# Mutating a nanobody against a pyridoxamine 5'-phosphate oxidase family protein

## The target surface

The surface covered by this nanobody took in a helix, several strands and a short acidic loop, offering both nonpolar side chains for packing and charged ones for salt bridges. It belonged to a pyridoxamine 5'-phosphate oxidase family protein from Propionibacteriales. All structures and effects on binding described here were computed, and none was tested by experiment.

Target sequence: MARYGHLSELDVEECRHLLRGRTVGRVGWTSSSGPQILPVTYTLAGDAIVFRVRPGSRLGELAEATEVSFQVDDLDDETRTGWSVLVTGRSGPWTGAVGEEPQPWAPGERPLVIGIEPDVITGRSVAAD

Starting nanobody sequence: QVQLQESGGGLVQAGGSLRLSCAASGSIIGISDTGWYRQAPGKEREFVATIFAGGGKIYADSVKGRFTISRDNAKNTVYLQMNSLKPEDTAVYYCAVRQQLPGDPFATKRYWGQGTQVTVSS

This is the structural model for those sequences.
Amino acid sequence: MARYGHLSELDVEECRHLLRGRTVGRVGWTSSSGPQILPVTYTLAGDAIVFRVRPGSRLGELAEATEVSFQVDDLDDETRTGWSVLVTGRSGPWTGAVGEEPQPWAPGERPLVIGIEPDVITGRSVAAD
Amino acid sequence: QVQLQESGGGLVQAGGSLRLSCAASGSIIGISDTGWYRQAPGKEREFVATIFAGGGKIYADSVKGRFTISRDNAKNTVYLQMNSLKPEDTAVYYCAVRQQLPGDPFATKRYWGQGTQVTVSS
């Protein structure tokens, strides 16, 4: 029938379920050197999005409180289905508990942990009719 | 590798209900999502519903409110509860999984079941 997908709005609880099912997202922010978008491997601690960075890296600047966007998707070209979740919020150092996650890649290192506290969570799904 | 067995199809009157099952066996580690798709004669296969590993669900607009996807992790089985069936729902229904390839968390492969016929008479 239709060759085009239909966008559906996802409620916040569905967005949270989708975030739990993925491990990689993209964080975007405005840096002094211009706009940045970089991938991170993340986990969730309650509602917060948590990921580890090297302190001297570009991502390390998110230890300073910064307005950020965080986006996760799963877009399937074969079936022309998918979803996207966008979180807007504020970054900073994370000192709380972190659930199960992979061990840091560098032995003996104490990688900087960044958390994003969500302000707004929105999401869309697409499915072809 | 992973093997899928669909069941629960059949003939039903319009307005009726059916529950499809997709039992997964064999190599089931790393399944990221399980979905239902359908294909009517002479048409392209279309998406019906998917449940993701974290419990997230998406549905085609044509089935929202009438179909419910769910999962029983103890049985490695995904269900599609189809209510308020219409003649337009007549199709072969396939389940499919996407599974992470070993050693690469960003690569997946899709595996399909054999399909089960659903026929809704008016």
């Amino acid at each position: 029938m239709a060759r085009y997908g239909h966008l559906s709005e996802l409620d916040v609880e569905e967005c949270r379920h989708l975030l739990r099912g993925r491990t990689v997202g993209r964080v975007g922010w405005t840096s002094s050197s211009g706009p940045q978008i970089l991938p991170v491997t993340y986990t969730l601690a309650g509602d917060a999005i948590v990921f580890r960075v090297r302190p001297g890296s570009r991502l390390g600047e998110l230890a300073e409180a910064t307005e950020v966007s965080f986006q996760v998707d799963d877009l399937d070209d074969e079936t022309r289905t998918g979803w996207s979740v966008l979180v807007t919020g504020r970054s900073g150092p994370w000192t709380g508990a972190v659930g199960e996650e992979p061990q840091p890649w560098a032995p003996g290192e104490r990688p900087l942990v960044i958390g994003i506290e969500p302000d707004v969570i929105t999401g869309r799904s697409v499915a072809a009719d | 590798q992973v093997q899928l067995q669909e069941s629960g199809g059949g003939l039903v009157q319009a307005g009726g209900s059916l529950r499809l099952s997709c039992a997964a066996s064999g190599s089931i580690i790393g399944i990221s999502d399980t979905g239902w798709y359908r294909q009517a004669p002479g048409k392209e296969r279309e998406f019906v519903a998917t449940i993701f590993a974290g419990g997230g669900k998406i549905y085609a607009d044509s089935v929202k409110g009438r179909f419910t996807i769910s999962r029983d992790n103890a049985k490695n089985t995904v269900y599609l509860q189809m209510n308020s069936l219409k003649p337009e729902d007549t199709a072969v229904y396939y389940c499919a999984v996407r599974q992470q390839l070993p050693g690469d968390p960003f690569a997946t492969k899709r595996y399909w079941g054999q399909g089960t016929q659903v026929t809704v008479s008016s």

Residues are numbered sequentially along each chain, without an antibody numbering scheme.

In the starting model, the binder's CDR2 loop lay against the target's helix and strands: Phe52 packed on Leu18 and Trp83, Ile58 packed on Ser125, and Lys57 made a backbone hydrogen bond to Glu14. From CDR3, Arg98 paired with target Asp74, and Arg110 with Asp76 and Glu78. The framework also took part, with Tyr37 on target Thr79 and Phe47 on Thr81 and Ala127.

Each variant was built on the best design so far, called the reference, and compared with it. The starting nanobody was the first reference.

## Gly54 to Glu

Gly54, in the binder's CDR2, only brushed target His17, Arg20 and Gly21. With glutamate there, the variant scored far below the reference and was dropped. No reliable pose emerged, so there were no new contacts to read. Nearby target arginines might have suited an acid, but the loop as it then sat may have been unable to accommodate one.

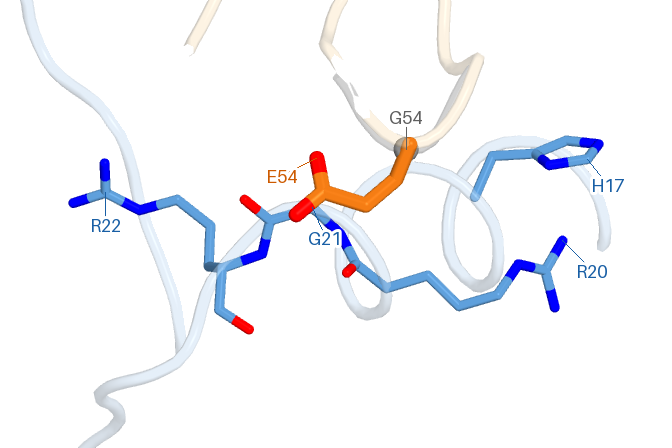
Gly54 to Glu, laid onto the reference pose near His17, Arg20, Gly21 and Arg22, with the old side chain in gray, the new one in orange and target residues in blue. Here and below, any dashes link polar atoms that lie close in one sampled model; some don't hold up in repeat predictions, and the text doesn't count them.

## Gly54 to Phe and Arg110 to Lys

This variant put an aromatic ring at the same glycine and replaced CDR3 Arg110, the partner of target Asp76 and Glu78. It scored far below the reference, again without a dependable pose. The ring may have crowded the helix, and lysine offers fewer hydrogen-bond donors than arginine, but the two effects could not be separated.

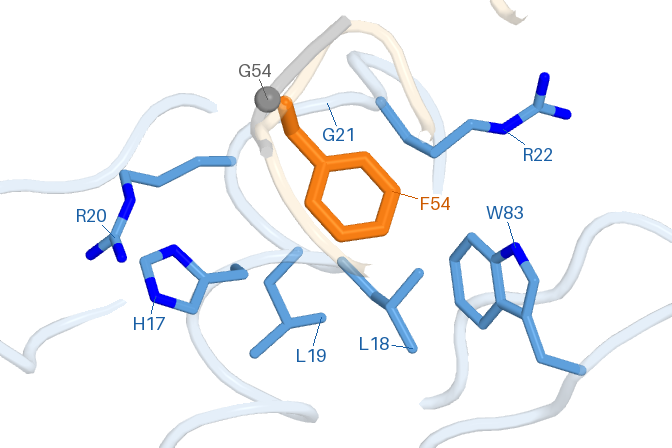
Gly54 to Phe, laid onto the reference pose beside target His17 through Arg22 and Trp83.

## Ile58 to Phe

Binder Ile58, in CDR2, rested on Ser125 in a target strand. Phenylalanine scored far below it, and the complex could not be modeled with confidence. A rigid ring may have fitted this spot less well than a compact, branched side chain. Isoleucine stayed.

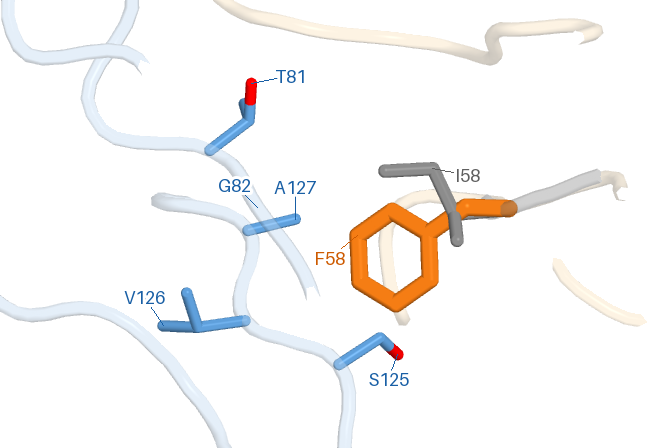
Ile58 to Phe, laid onto the reference pose near target Thr81, Gly82, Ser125, Val126 and Ala127.

## Ser32 to Arg

Ser32, in the binder's CDR1, had no consistent contact with the target. The arginine variant scored above the reference and replaced it.

Arg32 formed a salt bridge with target Asp74 and packed against Arg22, despite their like charges. Elsewhere, binder Asp61 gained packing and a hydrogen bond with target His6. The likeliest source of the gain was a long, positive side chain reaching an acid that serine could not.

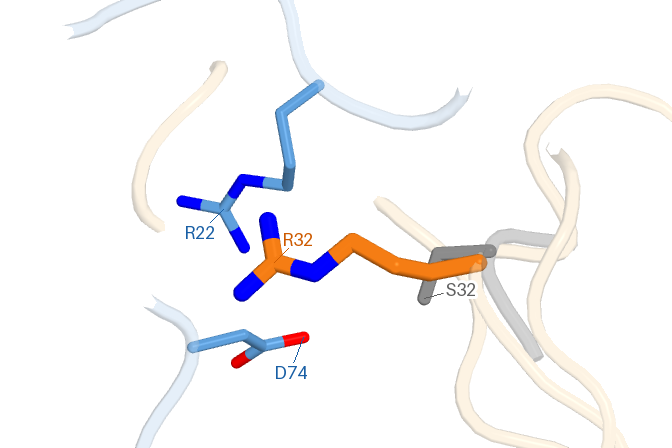
Ser32 to Arg, with target Arg22 and Asp74.

## Asp33 to Ala and Phe52 to Tyr

Binder Asp33, in CDR1, sat near the like charge of target Asp74, while Phe52 packed on Leu18 and Trp83. Mutated together, they scored above the reference, and both mutations were carried forward.

Ala33 made no steady contact. Tyr52 kept the old ring's packing and extended it to Asp74. Removing an acid plausibly eased repulsion, and the hydroxyl may have suited the polar edge of the patch, though this variant could not divide the credit.

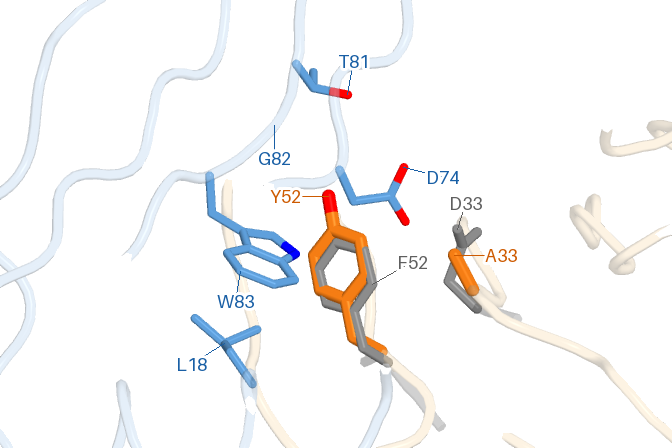
Phe52 to Tyr and Asp33 to Ala, with target Leu18, Asp74, Thr81, Gly82 and Trp83.

## Tyr59 to Leu and Pro105 to Ile

The binder's CDR2 Tyr59 grazed target Ala127, and its CDR3 Pro105 packed on target Trp105. This pair of mutations scored below the reference and was set aside.

Leu59 had no steady partner, Ile105 still packed on the tryptophan, and binder Ile58 gained contact with target Trp83. These contacts did not explain the decline. Losing proline's restraint on the loop was one possibility.

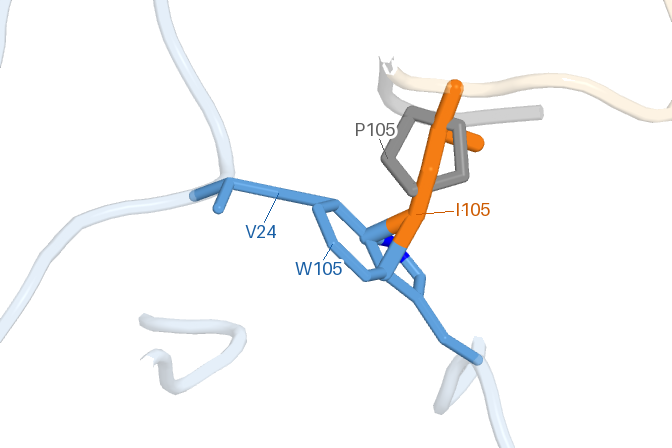
Pro105 to Ile, with target Val24 and Trp105.

## Gly54 to Arg

In the current reference, binder Gly54 made a backbone hydrogen bond to target His17. Arginine scored far below glycine and gave no trustworthy pose. A long, positive side chain may have been unwelcome so close to target Arg20 and Arg22.

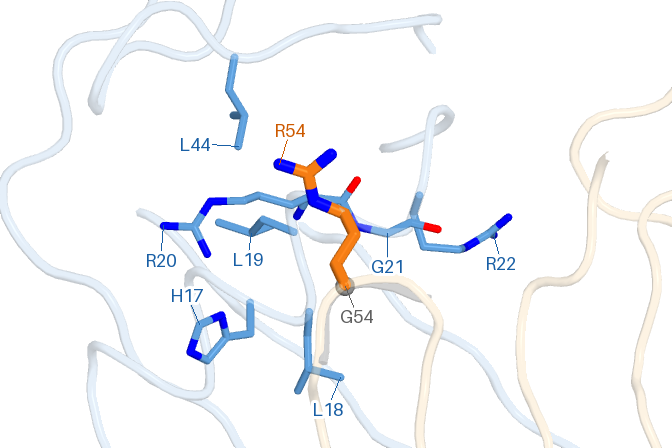
Gly54 to Arg, laid onto the reference pose near target His17 through Arg22 and Leu44.

## Arg32 to Ser and Phe106 to Asp

Binder Arg32 bridged to target Asp74 and leaned on Arg22, while CDR3 Phe106 packed on target Trp105. The variant restoring serine and introducing aspartate scored far below the reference.

Neither new residue held a steady contact, and binder Arg98 lost its packing on target Asp76. Undoing the earlier gain at position 32 probably mattered, and a charge in place of a ring may have added to the cost.

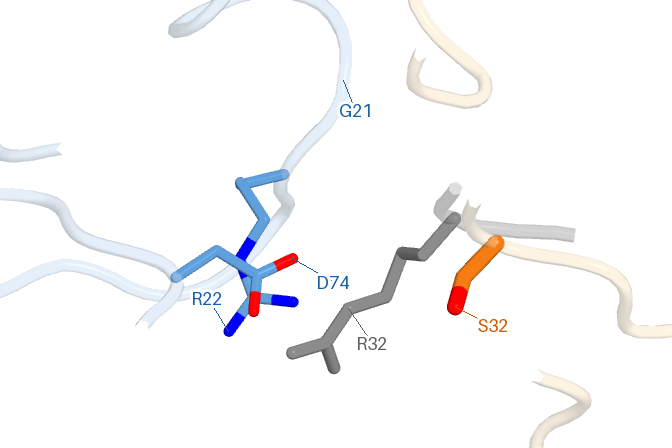
Arg32 to Ser, with target Gly21, Arg22 and Asp74.

## Gly56 to Asn and Pro105 to Val

Gly56, in the binder's CDR2, lightly touched target His17 and Leu18, and Pro105 lay on target Trp105. The variant scored far below the reference, with no convincing pose. A polar amide may have been a poor match for the leucine, or valine may have altered CDR3.

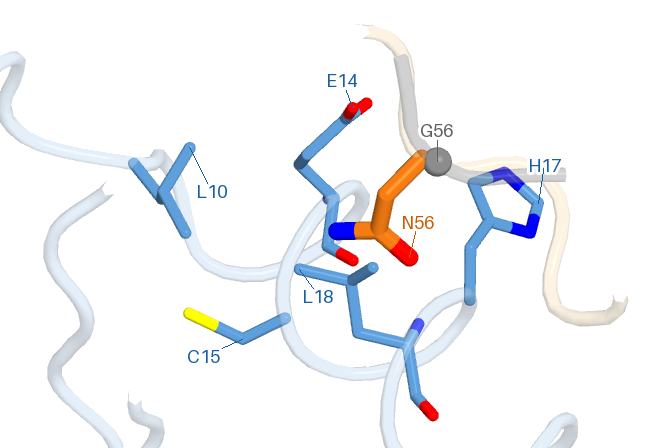
Gly56 to Asn, laid onto the reference pose near target Leu10, Glu14, Cys15, His17 and Leu18.

## Pro105 to Asp and Arg110 to Lys

Both mutations fell in CDR3, where Pro105 met target Trp105 and Arg110 paired with Asp76 and Glu78, also packing on the latter. The result scored far below the reference, and its pose was uncertain. Aspartate is a poor substitute for a nonpolar ring, and lysine may have spanned the acids less well, but neither was tested alone.

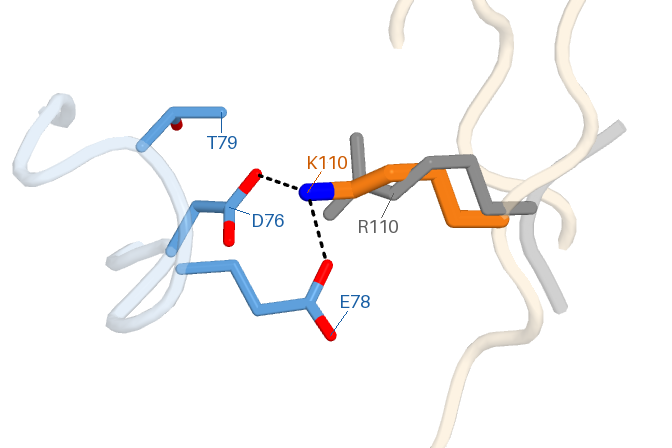
Arg110 to Lys, with target Asp76, Glu78 and Thr79.

## Gly56 to Leu

Here binder Gly56, with its faint contact to target His17 and Leu18, was mutated by itself. Leucine scored below the reference and was not kept.

Leu56 packed on target Leu18 and Trp83, while binder Ile58 gained Ala127 and Phe106 gained Val24. However, Phe47 lost target Ala127, Tyr52 lost Leu18, and Lys64 lost its hydrogen bond to Ser8. The leucine seemed to suit its patch but, in this background, to disturb contacts elsewhere.

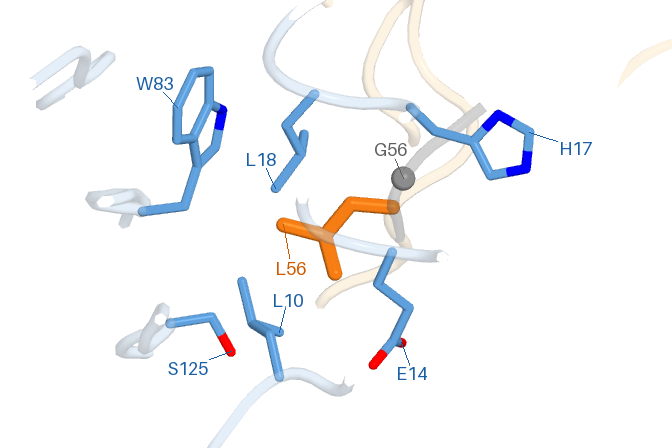
Gly56 to Leu, with target Leu10, Glu14, His17, Leu18, Trp83 and Ser125.

## Lys57 to Asn, Pro105 to Ile and Phe106 to Val

Binder Lys57 now only skimmed target Glu14, and Pro105 and Phe106 both packed on target Trp105. The triple variant scored far below the reference.

Asn57 had no steady contact. Ile105 and Val106 both still met the tryptophan, and Ile105 also reached Val24. So much packing survived that the contacts left the size of the drop unexplained.

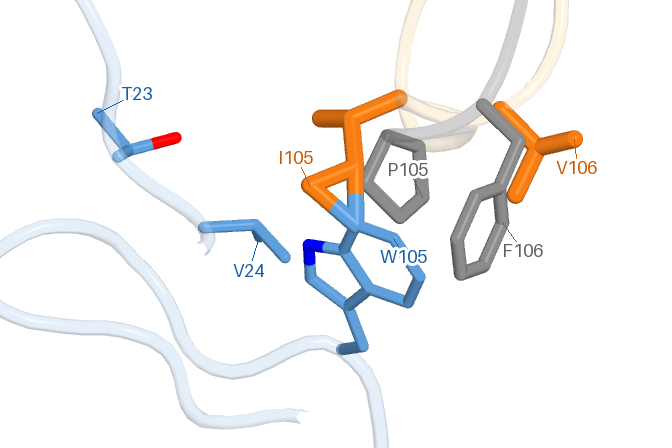
Pro105 to Ile and Phe106 to Val, with target Thr23, Val24 and Trp105.

## Gly54 to Glu, Gly56 to Leu and Phe106 to Gly

Binder Gly54 was hydrogen-bonded through its backbone to target His17, Gly56 brushed His17 and Leu18, and Phe106 packed on Trp105. Changing all three gave a variant that scored above the reference and took its place.

Glu54 packed along target His17, Leu18 and Gly21 and formed a salt bridge with Arg22. Leu56 settled against Leu10, Leu18 and Trp83, and Gly106 made no steady contact. Binder Arg32 lost its packing on Arg22 and its bridge to Asp74, and Tyr52 lost Leu18.

Glu54 and Leu56 had each scored below their references when tried singly, Glu54 in the starting background. Perhaps removing the Phe106 ring let the binder shift to accommodate them, or the two supported each other. The gain could be assigned only to the combination.

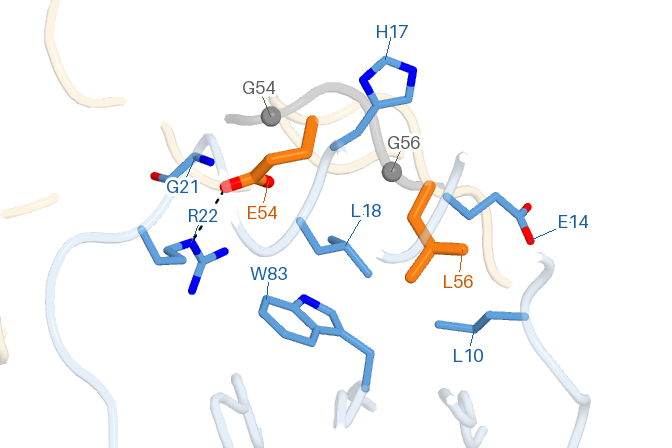
Gly54 to Glu and Gly56 to Leu, with target Leu10, Glu14, His17, Leu18, Gly21, Arg22 and Trp83.

## Leu101 to Ser

Leu101, in the binder's CDR3, had no lasting contact with the target. Serine scored about level with it, and the reference was retained. Ser101 found no partner either, consistent with a position outside the interface.

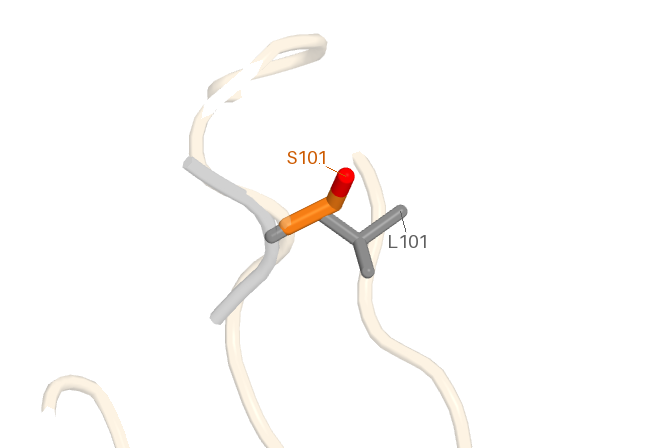
Leu101 to Ser, with no target residue close enough to be drawn.

## Leu56 to Asn and Tyr59 to Phe

Binder Leu56 packed on target Leu10, Leu18 and Trp83, and Tyr59 made glancing contact with Ala127. This variant scored far below the reference.

The binder adopted a different pose. Asn56 hydrogen-bonded to target His6, Ser8 and Ser125 and packed on His6, Ser8 and Ala127, while Phe59 had no steady contact. The new polar contacts apparently did not make up for leaving the hydrophobic patch, although the mutation at 59 may have contributed.

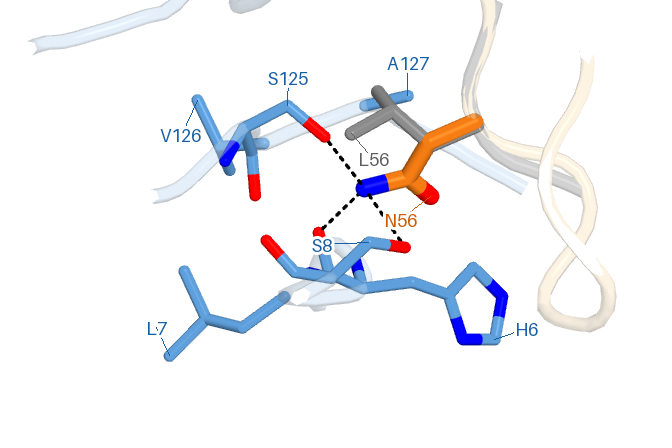
Leu56 to Asn, with the reference binder laid onto the variant's pose, near target His6, Leu7, Ser8, Ser125, Val126 and Ala127.

## Tyr52 to Phe

Binder Tyr52 packed on target Trp83, and this mutation removed only its hydroxyl. The variant scored below the reference, so tyrosine stayed. Phe52 still packed on Trp83 and also touched Asp74. The comparison favored the hydroxyl, perhaps because it suited the polar surroundings, but no specific hydrogen bond accounted for this.

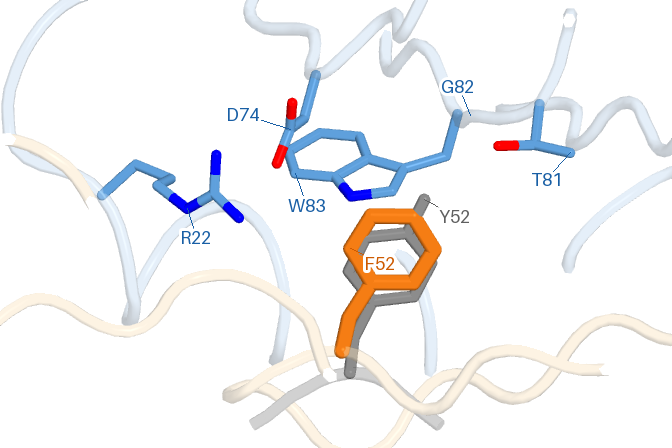
Tyr52 to Phe, with target Arg22, Asp74, Thr81, Gly82 and Trp83.

## The final design

The best design carried Ser32 to Arg, Asp33 to Ala, Phe52 to Tyr, Gly54 to Glu, Gly56 to Leu and Phe106 to Gly. It scored far above the starting nanobody, and its interface was predicted with confidence.

Final sequence: QVQLQESGGGLVQAGGSLRLSCAASGSIIGIRATGWYRQAPGKEREFVATIYAEGLKIYADSVKGRFTISRDNAKNTVYLQMNSLKPEDTAVYYCAVRQQLPGDPGATKRYWGQGTQVTVSS

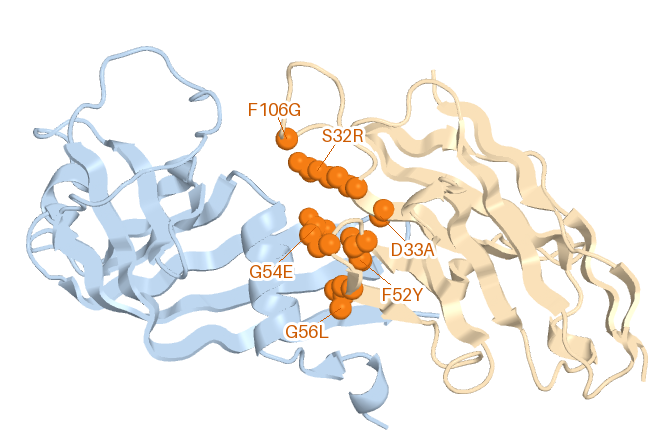
The whole final complex, with the target in pale blue, the binder in pale orange and side chains that differ from the start as orange spheres.

## What this target wants from a binder

The predictions favored nonpolar packing on target Leu10, Leu18 and Trp83, supplied by binder Leu56 and Tyr52, with Glu54 lying along the helix and pairing with Arg22. Leu56 and Glu54 were favored only as a set with Gly106. The target's strands were covered by a branched side chain at binder position 58 and by framework Phe47, with Tyr37 on the neighboring loop.

The acidic stretch of Asp74, Asp76 and Glu78 was matched by binder Arg98 and Arg110, with neutral alanine replacing the acid at 33. Arg32 helped when introduced, although its salt bridge did not survive into the final model. Binder Pro105 held the contact with target Trp105, while position 101 appeared to matter little.

The models argued against phenylalanine at 58 or 52 and arginine at 54. More tentatively, since these mutations always came with others, they disfavored phenylalanine at 54, asparagine at 56, lysine at 110 and replacing Pro105.